Client: An arginine on one of the target's helices touches two heavy-chain loops of my antibody Fv. The target is a plasmid stabilization system protein from Actinomycetes.

Target sequence: MSCEIELRPAALRALKRVDRQDQPRIQGAIALLAADPRPPGAKALQGCDALRIRVGDYRTIYTVQDNRLLVIVVTLGHRREVDR

Starting design: VH: EVQLVESGPALVKPTQTLTLTCSFSGFSPTSDLYDISWIRQPPGKALEWLALIFLDPDTDYITYSSSLKTRLTISKDTSKSQVVLTMTNMDPVDTATYYCARILSDDESGSVYIDLWGRGTLVTVSS VL: QPVLTQPPSASGTPGQRVTISCSGSSSNINILPPSWYQQVPGTAPKLLIYGTSNRASGVPDRFSGSKSATSASLAISGLQSEDEADYYCAALMGIFDVYTVFGGGTKLTVL

In silico complex, binder last:
Amino acid sequence: MSCEIELRPAALRALKRVDRQDQPRIQGAIALLAADPRPPGAKALQGCDALRIRVGDYRTIYTVQDNRLLVIVVTLGHRREVDR
Amino acid sequence: EVQLVESGPALVKPTQTLTLTCSFSGFSPTSDLYDISWIRQPPGKALEWLALIFLDPDTDYITYSSSLKTRLTISKDTSKSQVVLTMTNMDPVDTATYYCARILSDDESGSVYIDLWGRGTLVTVSS
Amino acid sequence: QPVLTQPPSASGTPGQRVTISCSGSSSNINILPPSWYQQVPGTAPKLLIYGTSNRASGVPDRFSGSKSATSASLAISGLQSEDEADYYCAALMGIFDVYTVFGGGTKLTVL
């Protein structure tokens, strides 16, 4: 019952700029969405069908298509930039 | 006109270092939409990815084929619109056509793919 | 390490529909939508299909792509002699250590 993970091109470009020391935690958090797309730390965003998770100072915005067993990572950024 | 042109020696001897240059034109040498990748194809065999370099000037993002990583170095010179691949300790099994390729991050389609290939350059490693 | 598996060969007669599969060994094929490349012997590859099912500019609509959970497919309807070529699927893999995986290629023969 694991979901597949798809990254939007913008999310992939953002990942290329994450500081190397933060990369393993963020990679691990994204990979775990395959097994549990709604982990305890996930929160729904107001005004859309997106979710977010936090890892350190970063937030990952994603959507879940349950009927396709698919998680789409839409964007990632520093929490202050993404909250706006 | 958008172009990728590979250049380098047609013939190298075993143990020598191969240096290949990809010269490109018709798009920004500092774009955050593109990577440049090197791909090779031994005669009669499948395509094999070698390395990727992100063109965005704000980061030094580079990845290599895990099996060839110790032999490969990729770099960019945005002022010349060039990407350079160096491969050390060449062996006859490395005889192949070497391609430069542009990878596009396409927000509209939601995908990342090679949208342009160079013509390739054949490198023969003589015994 | 992820592998994309294609049949090594396929064949058909003019006018037939031929399907070429591309199967991942795990869920890795689905990190980014796959793409397809045509290589006519003696030439560089060219893009046929990107984003699972989008045709590149100039590609006839008899070429189509699709994807399921673990595989992608290229279909060629109305097969023509000029379709005789090698066909490669590819996918971009990884999250922070991004790499491209090519399938082994399928040689299409038009009989």

Consultant: That is Arg13, with Lys16 and Arg17 further along the helix. Binder residues carry VH or VL, numbered sequentially along each chain; unlabelled residues are the target's. Every structure and binding outcome here is computed, not measured.

Client: The first trial puts methionine in place of VH Asp107, which salt-bridges Arg13, and serine in place of VL Asn30, which has no steady contact. Which direction does binding move?

Consultant: Sharply downward, by prediction, with no reliable pose. Losing the charge pair is a plausible cause, though the changes aren't separated.

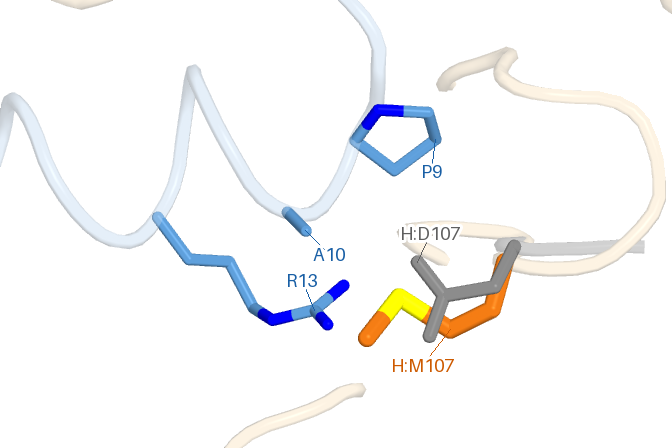
Methionine in place of VH Asp107, overlaid near Pro9, Ala10 and Arg13, with old side chains gray, new ones orange and target residues blue. The close-ups each come from a single predicted structure, whose polar contacts are dashed; the text follows the consensus of the predictions, so the two can differ.

Client: Would aspartate in place of VH Ser105, glutamine in place of VH Ser111 and tyrosine in place of VL Ser27 hurt? The first rests against Arg13, the second grazes Pro9, and the third lacks steady contact.

Consultant: Yes, they're predicted to hurt badly. The binder finds no dependable placement, so contacts can't tell us why.

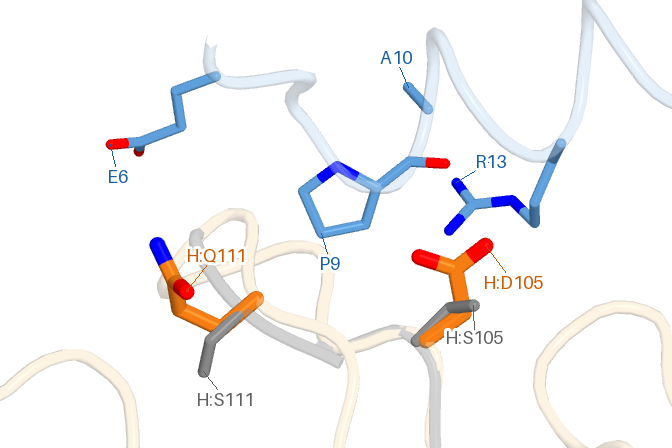
Aspartate in place of VH Ser105 and glutamine in place of VH Ser111, overlaid near Glu6, Pro9, Ala10 and Arg13.

Client: Take asparagine in place of VH Gly110, tyrosine in place of VL Pro33 and threonine in place of VL Val98. The glycine brushes Pro9, the valine brushes Leu12, and the proline holds nothing. Which way does it go?

Consultant: Upward: predicted binding improves, and this becomes the working design. The pose shifts. VL Tyr33 hydrogen-bonds to Leu7's backbone and lies against Pro9, VL Thr98 meets Leu12, and VH Asn110 skims Arg8 and Pro9. The tyrosine's reach to the target's strand may help.

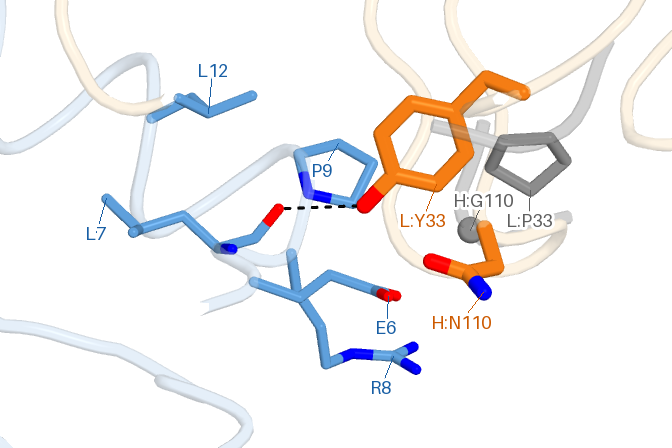
Tyrosine in place of VL Pro33 and asparagine in place of VH Gly110, near Glu6, Leu7, Arg8, Pro9 and Leu12.

Client: Is it a downgrade to have glutamine in place of VH Asp56, methionine in place of VH Asp106 and leucine in place of VL Phe96? They respectively pair with Arg17, graze Pro9, and contact Leu7, Leu15, Gln27 and Ile30.

Consultant: Yes, a predicted downgrade. VH Gln56 hydrogen-bonds to Arg13 but cannot salt-bridge Arg17, and VL Leu96 keeps only Leu15 and Gln27. Either loss could matter.

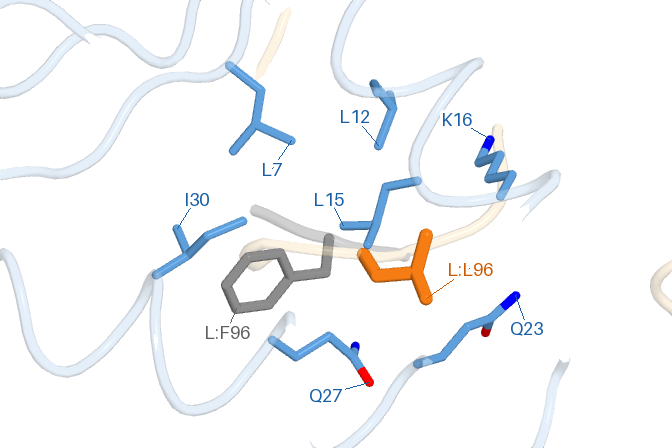
Leucine in place of VL Phe96, near Leu7, Leu15, Gln27 and Ile30.

Client: Is binding worse or better with tyrosine in place of VH Ser105, against Arg13, and phenylalanine in place of VL Ile95, against Ile5?

Consultant: Better, by prediction, so both join the working design. VH Tyr105 spans Leu12, Arg13 and Lys16, hydrogen-bonding to the lysine. VL Phe95 reaches Leu7, Leu15, Gln27 and Ile30. The rings probably bury more nonpolar surface, including the stems of those basic side chains.

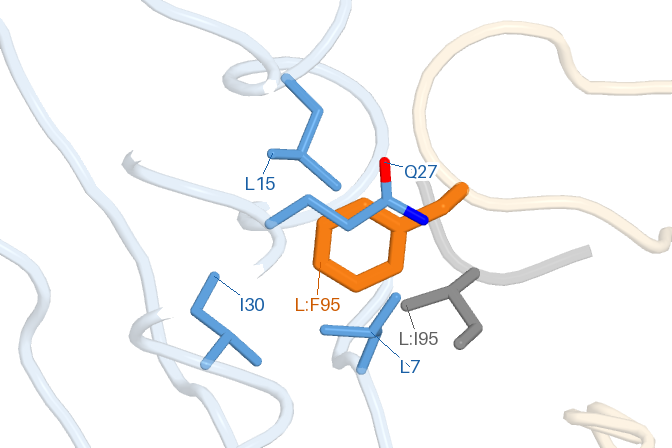
Phenylalanine in place of VL Ile95, near Leu7, Leu15, Gln27 and Ile30.

Client: Consider phenylalanine in place of VH Leu33, aspartate in place of VH Asn110 and leucine in place of VL Phe96. The first grazes Arg13, the second hydrogen-bonds to Glu6 and Arg8, and the third now covers Leu15, Val18, Gln23, Ile26 and Gln27. Does that undermine the working design?

Consultant: Yes, severely, in the model. VH Phe33 rests on Arg13 and VH Asp110 salt-bridges Arg8, but the aspartate sits near Glu6, inviting repulsion. VL Leu96 again covers less.

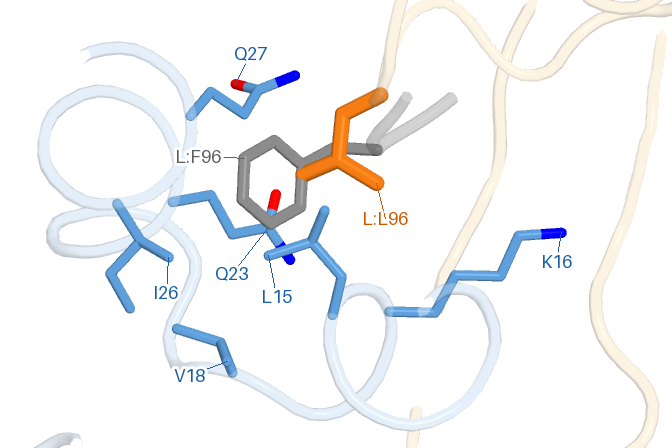
Leucine in place of VL Phe96, near Leu15, Val18, Gln23, Ile26 and Gln27.

Client: Where does binding move with threonine in place of VH Phe54, which lies against Arg13 and Lys16, and phenylalanine in place of both VH Asp106 and VH Ser111, which brush Pro9?

Consultant: Far downward, as predicted. VH Thr54 only grazes Lys16, the new rings hardly engage Pro9, and VH Asn110 loses its Glu6 bond. The added bulk may disturb that loop.

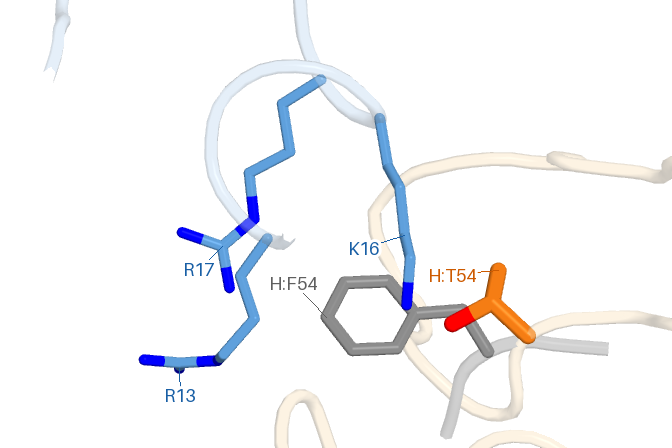
Threonine in place of VH Phe54, near Arg13, Lys16 and Arg17.

Client: Would phenylalanine in place of VH Tyr105, glutamine in place of VH Asn110 and alanine in place of VL Leu92 hurt? The tyrosine bonds to Lys16, the asparagine to Glu6 and Arg8, and the leucine skims Leu12.

Consultant: Yes, they're expected to hurt. VH Phe105 keeps its packing but lacks the hydroxyl for Lys16, VH Gln110 misses Glu6, and VL Ala92 loses touch. The missing hydrogen bonds may contribute.

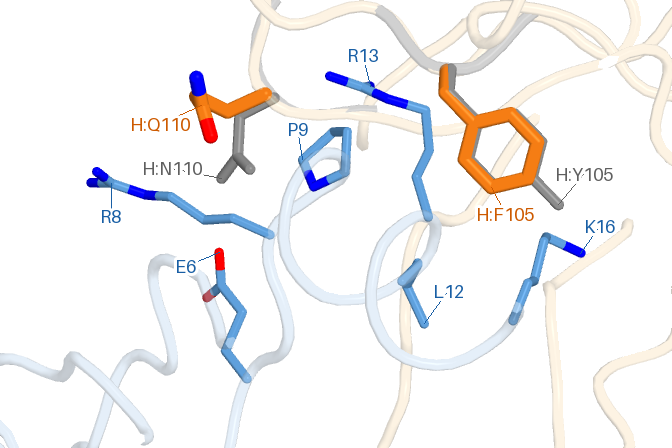
Phenylalanine in place of VH Tyr105 and glutamine in place of VH Asn110, near Glu6, Arg8, Leu12, Arg13 and Lys16.

Client: Take glutamate in place of VH Tyr61, tryptophan in place of VH Tyr105, methionine in place of VH Val112 and leucine in place of VL Phe96. Both tyrosines touch Lys16, the valine Pro9, and the phenylalanine the Leu15 patch. Which way?

Consultant: Downward: predicted binding deteriorates greatly. The pose shifts, VH Met112 leaves Pro9 and VL Leu96 leaves Leu15. VH Glu61 and VH Trp105 touch Lys16 without bonding to it. Several salt bridges rearrange, so no single cause stands out.

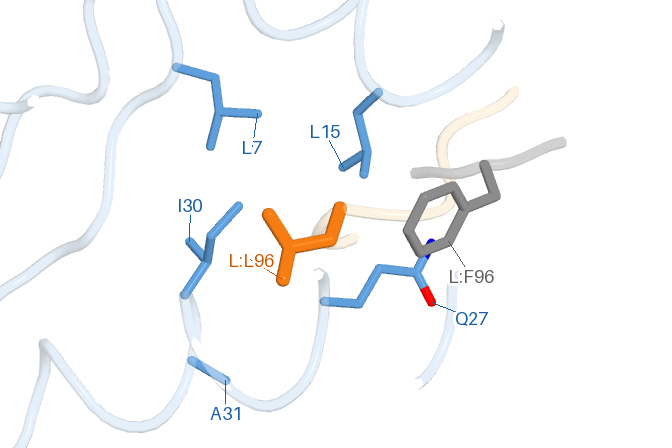
Leucine in place of VL Phe96, near Leu7, Leu15, Gln27, Ile30 and Ala31.

Client: What about threonine in place of VH Leu52, asparagine in place of VH Asp107, valine in place of VL Tyr33 and serine in place of VL Phe96? These respectively graze Lys16, pair with Arg13, bond to Glu6 and cover the Leu15 patch. A downgrade?

Consultant: Yes, a modelled downgrade. In a shifted pose, VH Thr52 and VL Val33 lose contact. VH Asn107 keeps a bond to Ala10's backbone but no salt bridge, and VL Ser96 offers only a backbone bond to Lys16. Lost charge and aromatic surface probably both count.

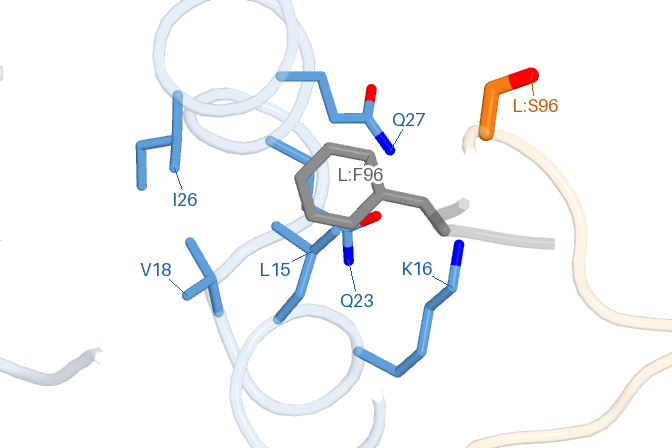
Serine in place of VL Phe96, near Leu15, Lys16, Val18, Ile26 and Gln27.

Client: Worse or better with leucine in place of VH Tyr61, threonine in place of VH Asp106, glutamate in place of VH Asp107 and arginine in place of VH Ser111? The tyrosine touches Lys16, VH Asp107 holds Ala10 and Arg13, and the others brush Pro9.

Consultant: Much worse, by prediction, with no trustworthy pose to explain it. Keeping a negative charge at VH 107 isn't enough in this combination.

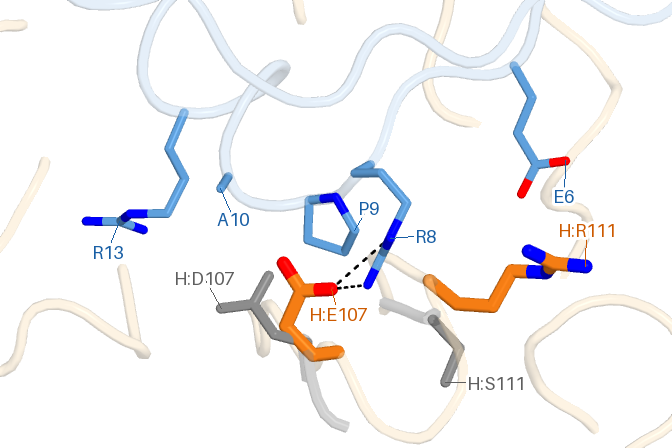
Glutamate in place of VH Asp107 and arginine in place of VH Ser111, overlaid near Arg8, Pro9, Ala10 and Arg13.

Client: Consider phenylalanine in place of VH Tyr61, isoleucine in place of VL Leu32, serine in place of VL Tyr33 and proline in place of VL Phe96. The leucine has no steady partner; the others contact Lys16, Glu6 and the Leu15 patch. Does that undermine things?

Consultant: Yes, predicted binding falls. VH Phe61 retains Lys16 and VL Ile32 gains Leu12, but VL Ser33 reaches nothing and VL Pro96 just skims Gln27. Shrinking the light-chain aromatics is the likely cost.

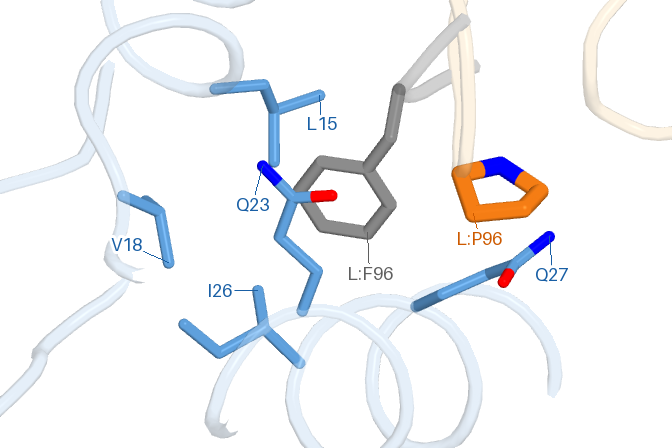
Proline in place of VL Phe96, near Leu15, Val18, Gln23, Ile26 and Gln27.

Client: Which direction with alanine in place of VH Leu33, histidine in place of VH Asp35 and tryptophan in place of VH Phe54? They respectively graze Arg13, salt-bridge Lys16, and rest on both.

Consultant: Steeply downward, in the model. VH Trp54 adds Arg17, but VH Ala33 and VH His35 merely brush Arg13. Extra packing apparently doesn't replace the Lys16 charge pair.

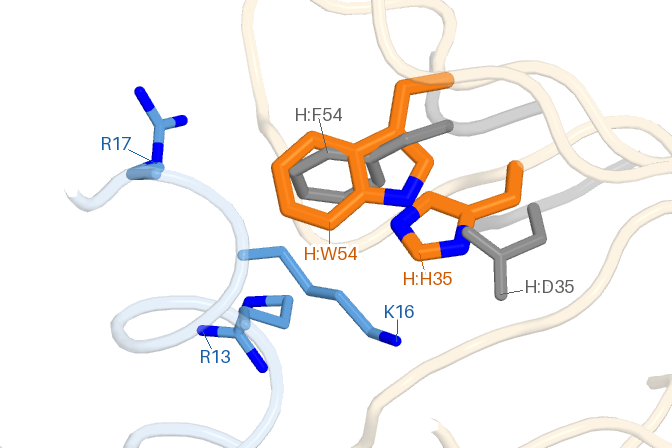
Tryptophan in place of VH Phe54 and histidine in place of VH Asp35, near Arg13, Lys16 and Arg17.

Client: Would aspartate in place of VH Phe54, phenylalanine in place of VL Leu32, proline in place of VL Met93 and tyrosine in place of VL Phe95 hurt? The first touches Arg13 and Lys16, the last Leu7, Leu15, Gln27 and Ile30, and the middle pair nothing steadily.

Consultant: No, they're predicted to help, and all enter the working design. VL Tyr95 settles on Ile5 and Leu7, and VH Asp107 gains a backbone bond to Arg8. VH Asp54 only grazes Lys16, VL Phe32 skims Ile5, and VL Pro93 stays clear. Acid may suit the basic helix, but the contacts don't clearly explain the gain.

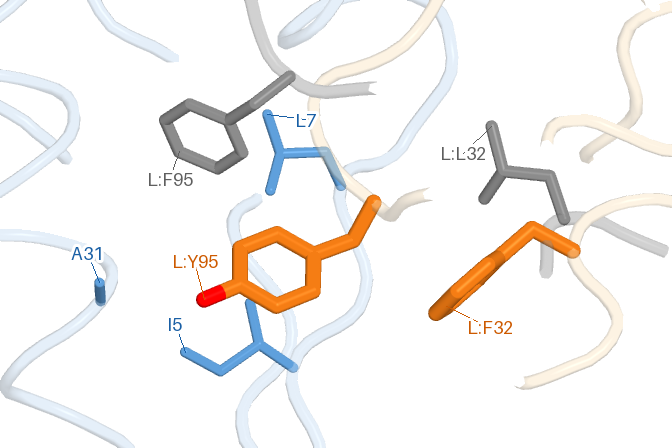
Tyrosine in place of VL Phe95 and phenylalanine in place of VL Leu32, near Ile5, Leu7 and Ala31.

Client: Take isoleucine in place of VH Asp35, histidine in place of VH Tyr61 and glutamine in place of VH Asn110. The first pairs with Lys16, the second rests on it, and the third bonds to Glu6. Which way?

Consultant: Downward: predicted binding deteriorates greatly. The pose shifts, VH Ile35 and VH His61 lose contact, and VH Gln110 misses Glu6. VH Asp54 and VH Asp56 take over Lys16, the latter abandoning Arg17, which seems a poor exchange.

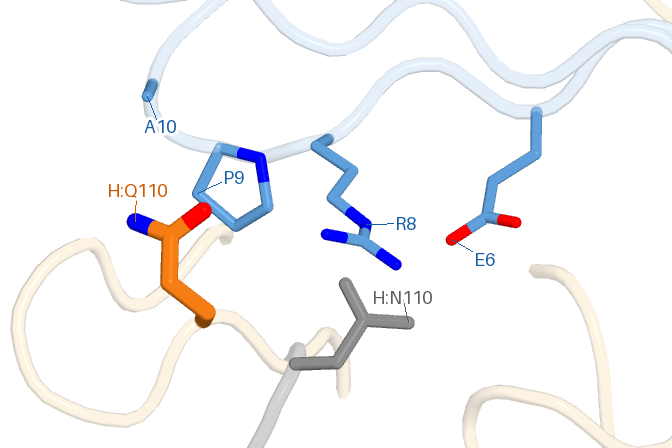
Glutamine in place of VH Asn110, near Glu6, Arg8, Pro9 and Ala10.

Client: Which design is best overall?

Consultant: The one combining trials 3, 5 and 14. It is predicted to bind far better than the start, with a confidently modelled interface.

Final design: VH: EVQLVESGPALVKPTQTLTLTCSFSGFSPTSDLYDISWIRQPPGKALEWLALIDLDPDTDYITYSSSLKTRLTISKDTSKSQVVLTMTNMDPVDTATYYCARILYDDESNSVYIDLWGRGTLVTVSS VL: QPVLTQPPSASGTPGQRVTISCSGSSSNINIFYPSWYQQVPGTAPKLLIYGTSNRASGVPDRFSGSKSATSASLAISGLQSEDEADYYCAALPGYFDTYTVFGGGTKLTVL

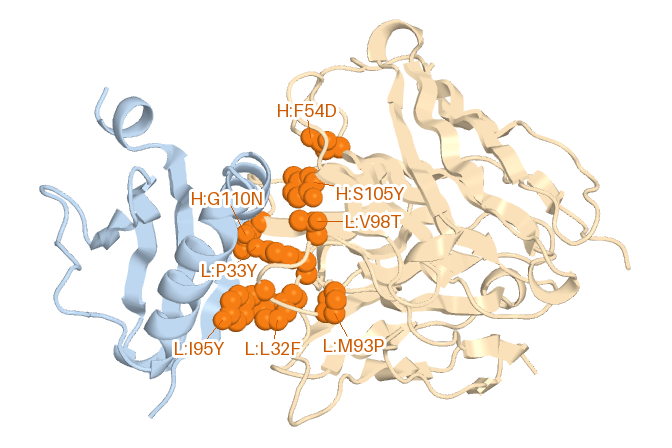
The whole final complex, target pale blue and binder pale orange, with side chains that differ from the start as orange spheres.

Client: What does this target want from a binder?

Consultant: The predictions favor acids facing the basic helix: VH Asp32 and VH Asp107 for Arg13, VH Asp35 for Lys16, and VH Asp56 for Arg17. They favor aromatics on nonpolar surfaces: VH Tyr105 across Pro9, Leu12 and Arg13, VH Tyr61 along Lys16, VL Tyr33 at Leu7 and Pro9, VL Tyr95 on Ile5 and Leu7, and VL Phe96 among Leu7, Leu15, Gln27 and Ile30. Beside Glu6, they prefer the short, neutral VH Asn110.

Changes always came in groups, so individual credit is uncertain. Still, the predictions argue against replacing VH Asp35 or VH Asp107, shrinking VL Tyr33 or VL Phe96, enlarging VH Ser111, or putting an acid next to Glu6.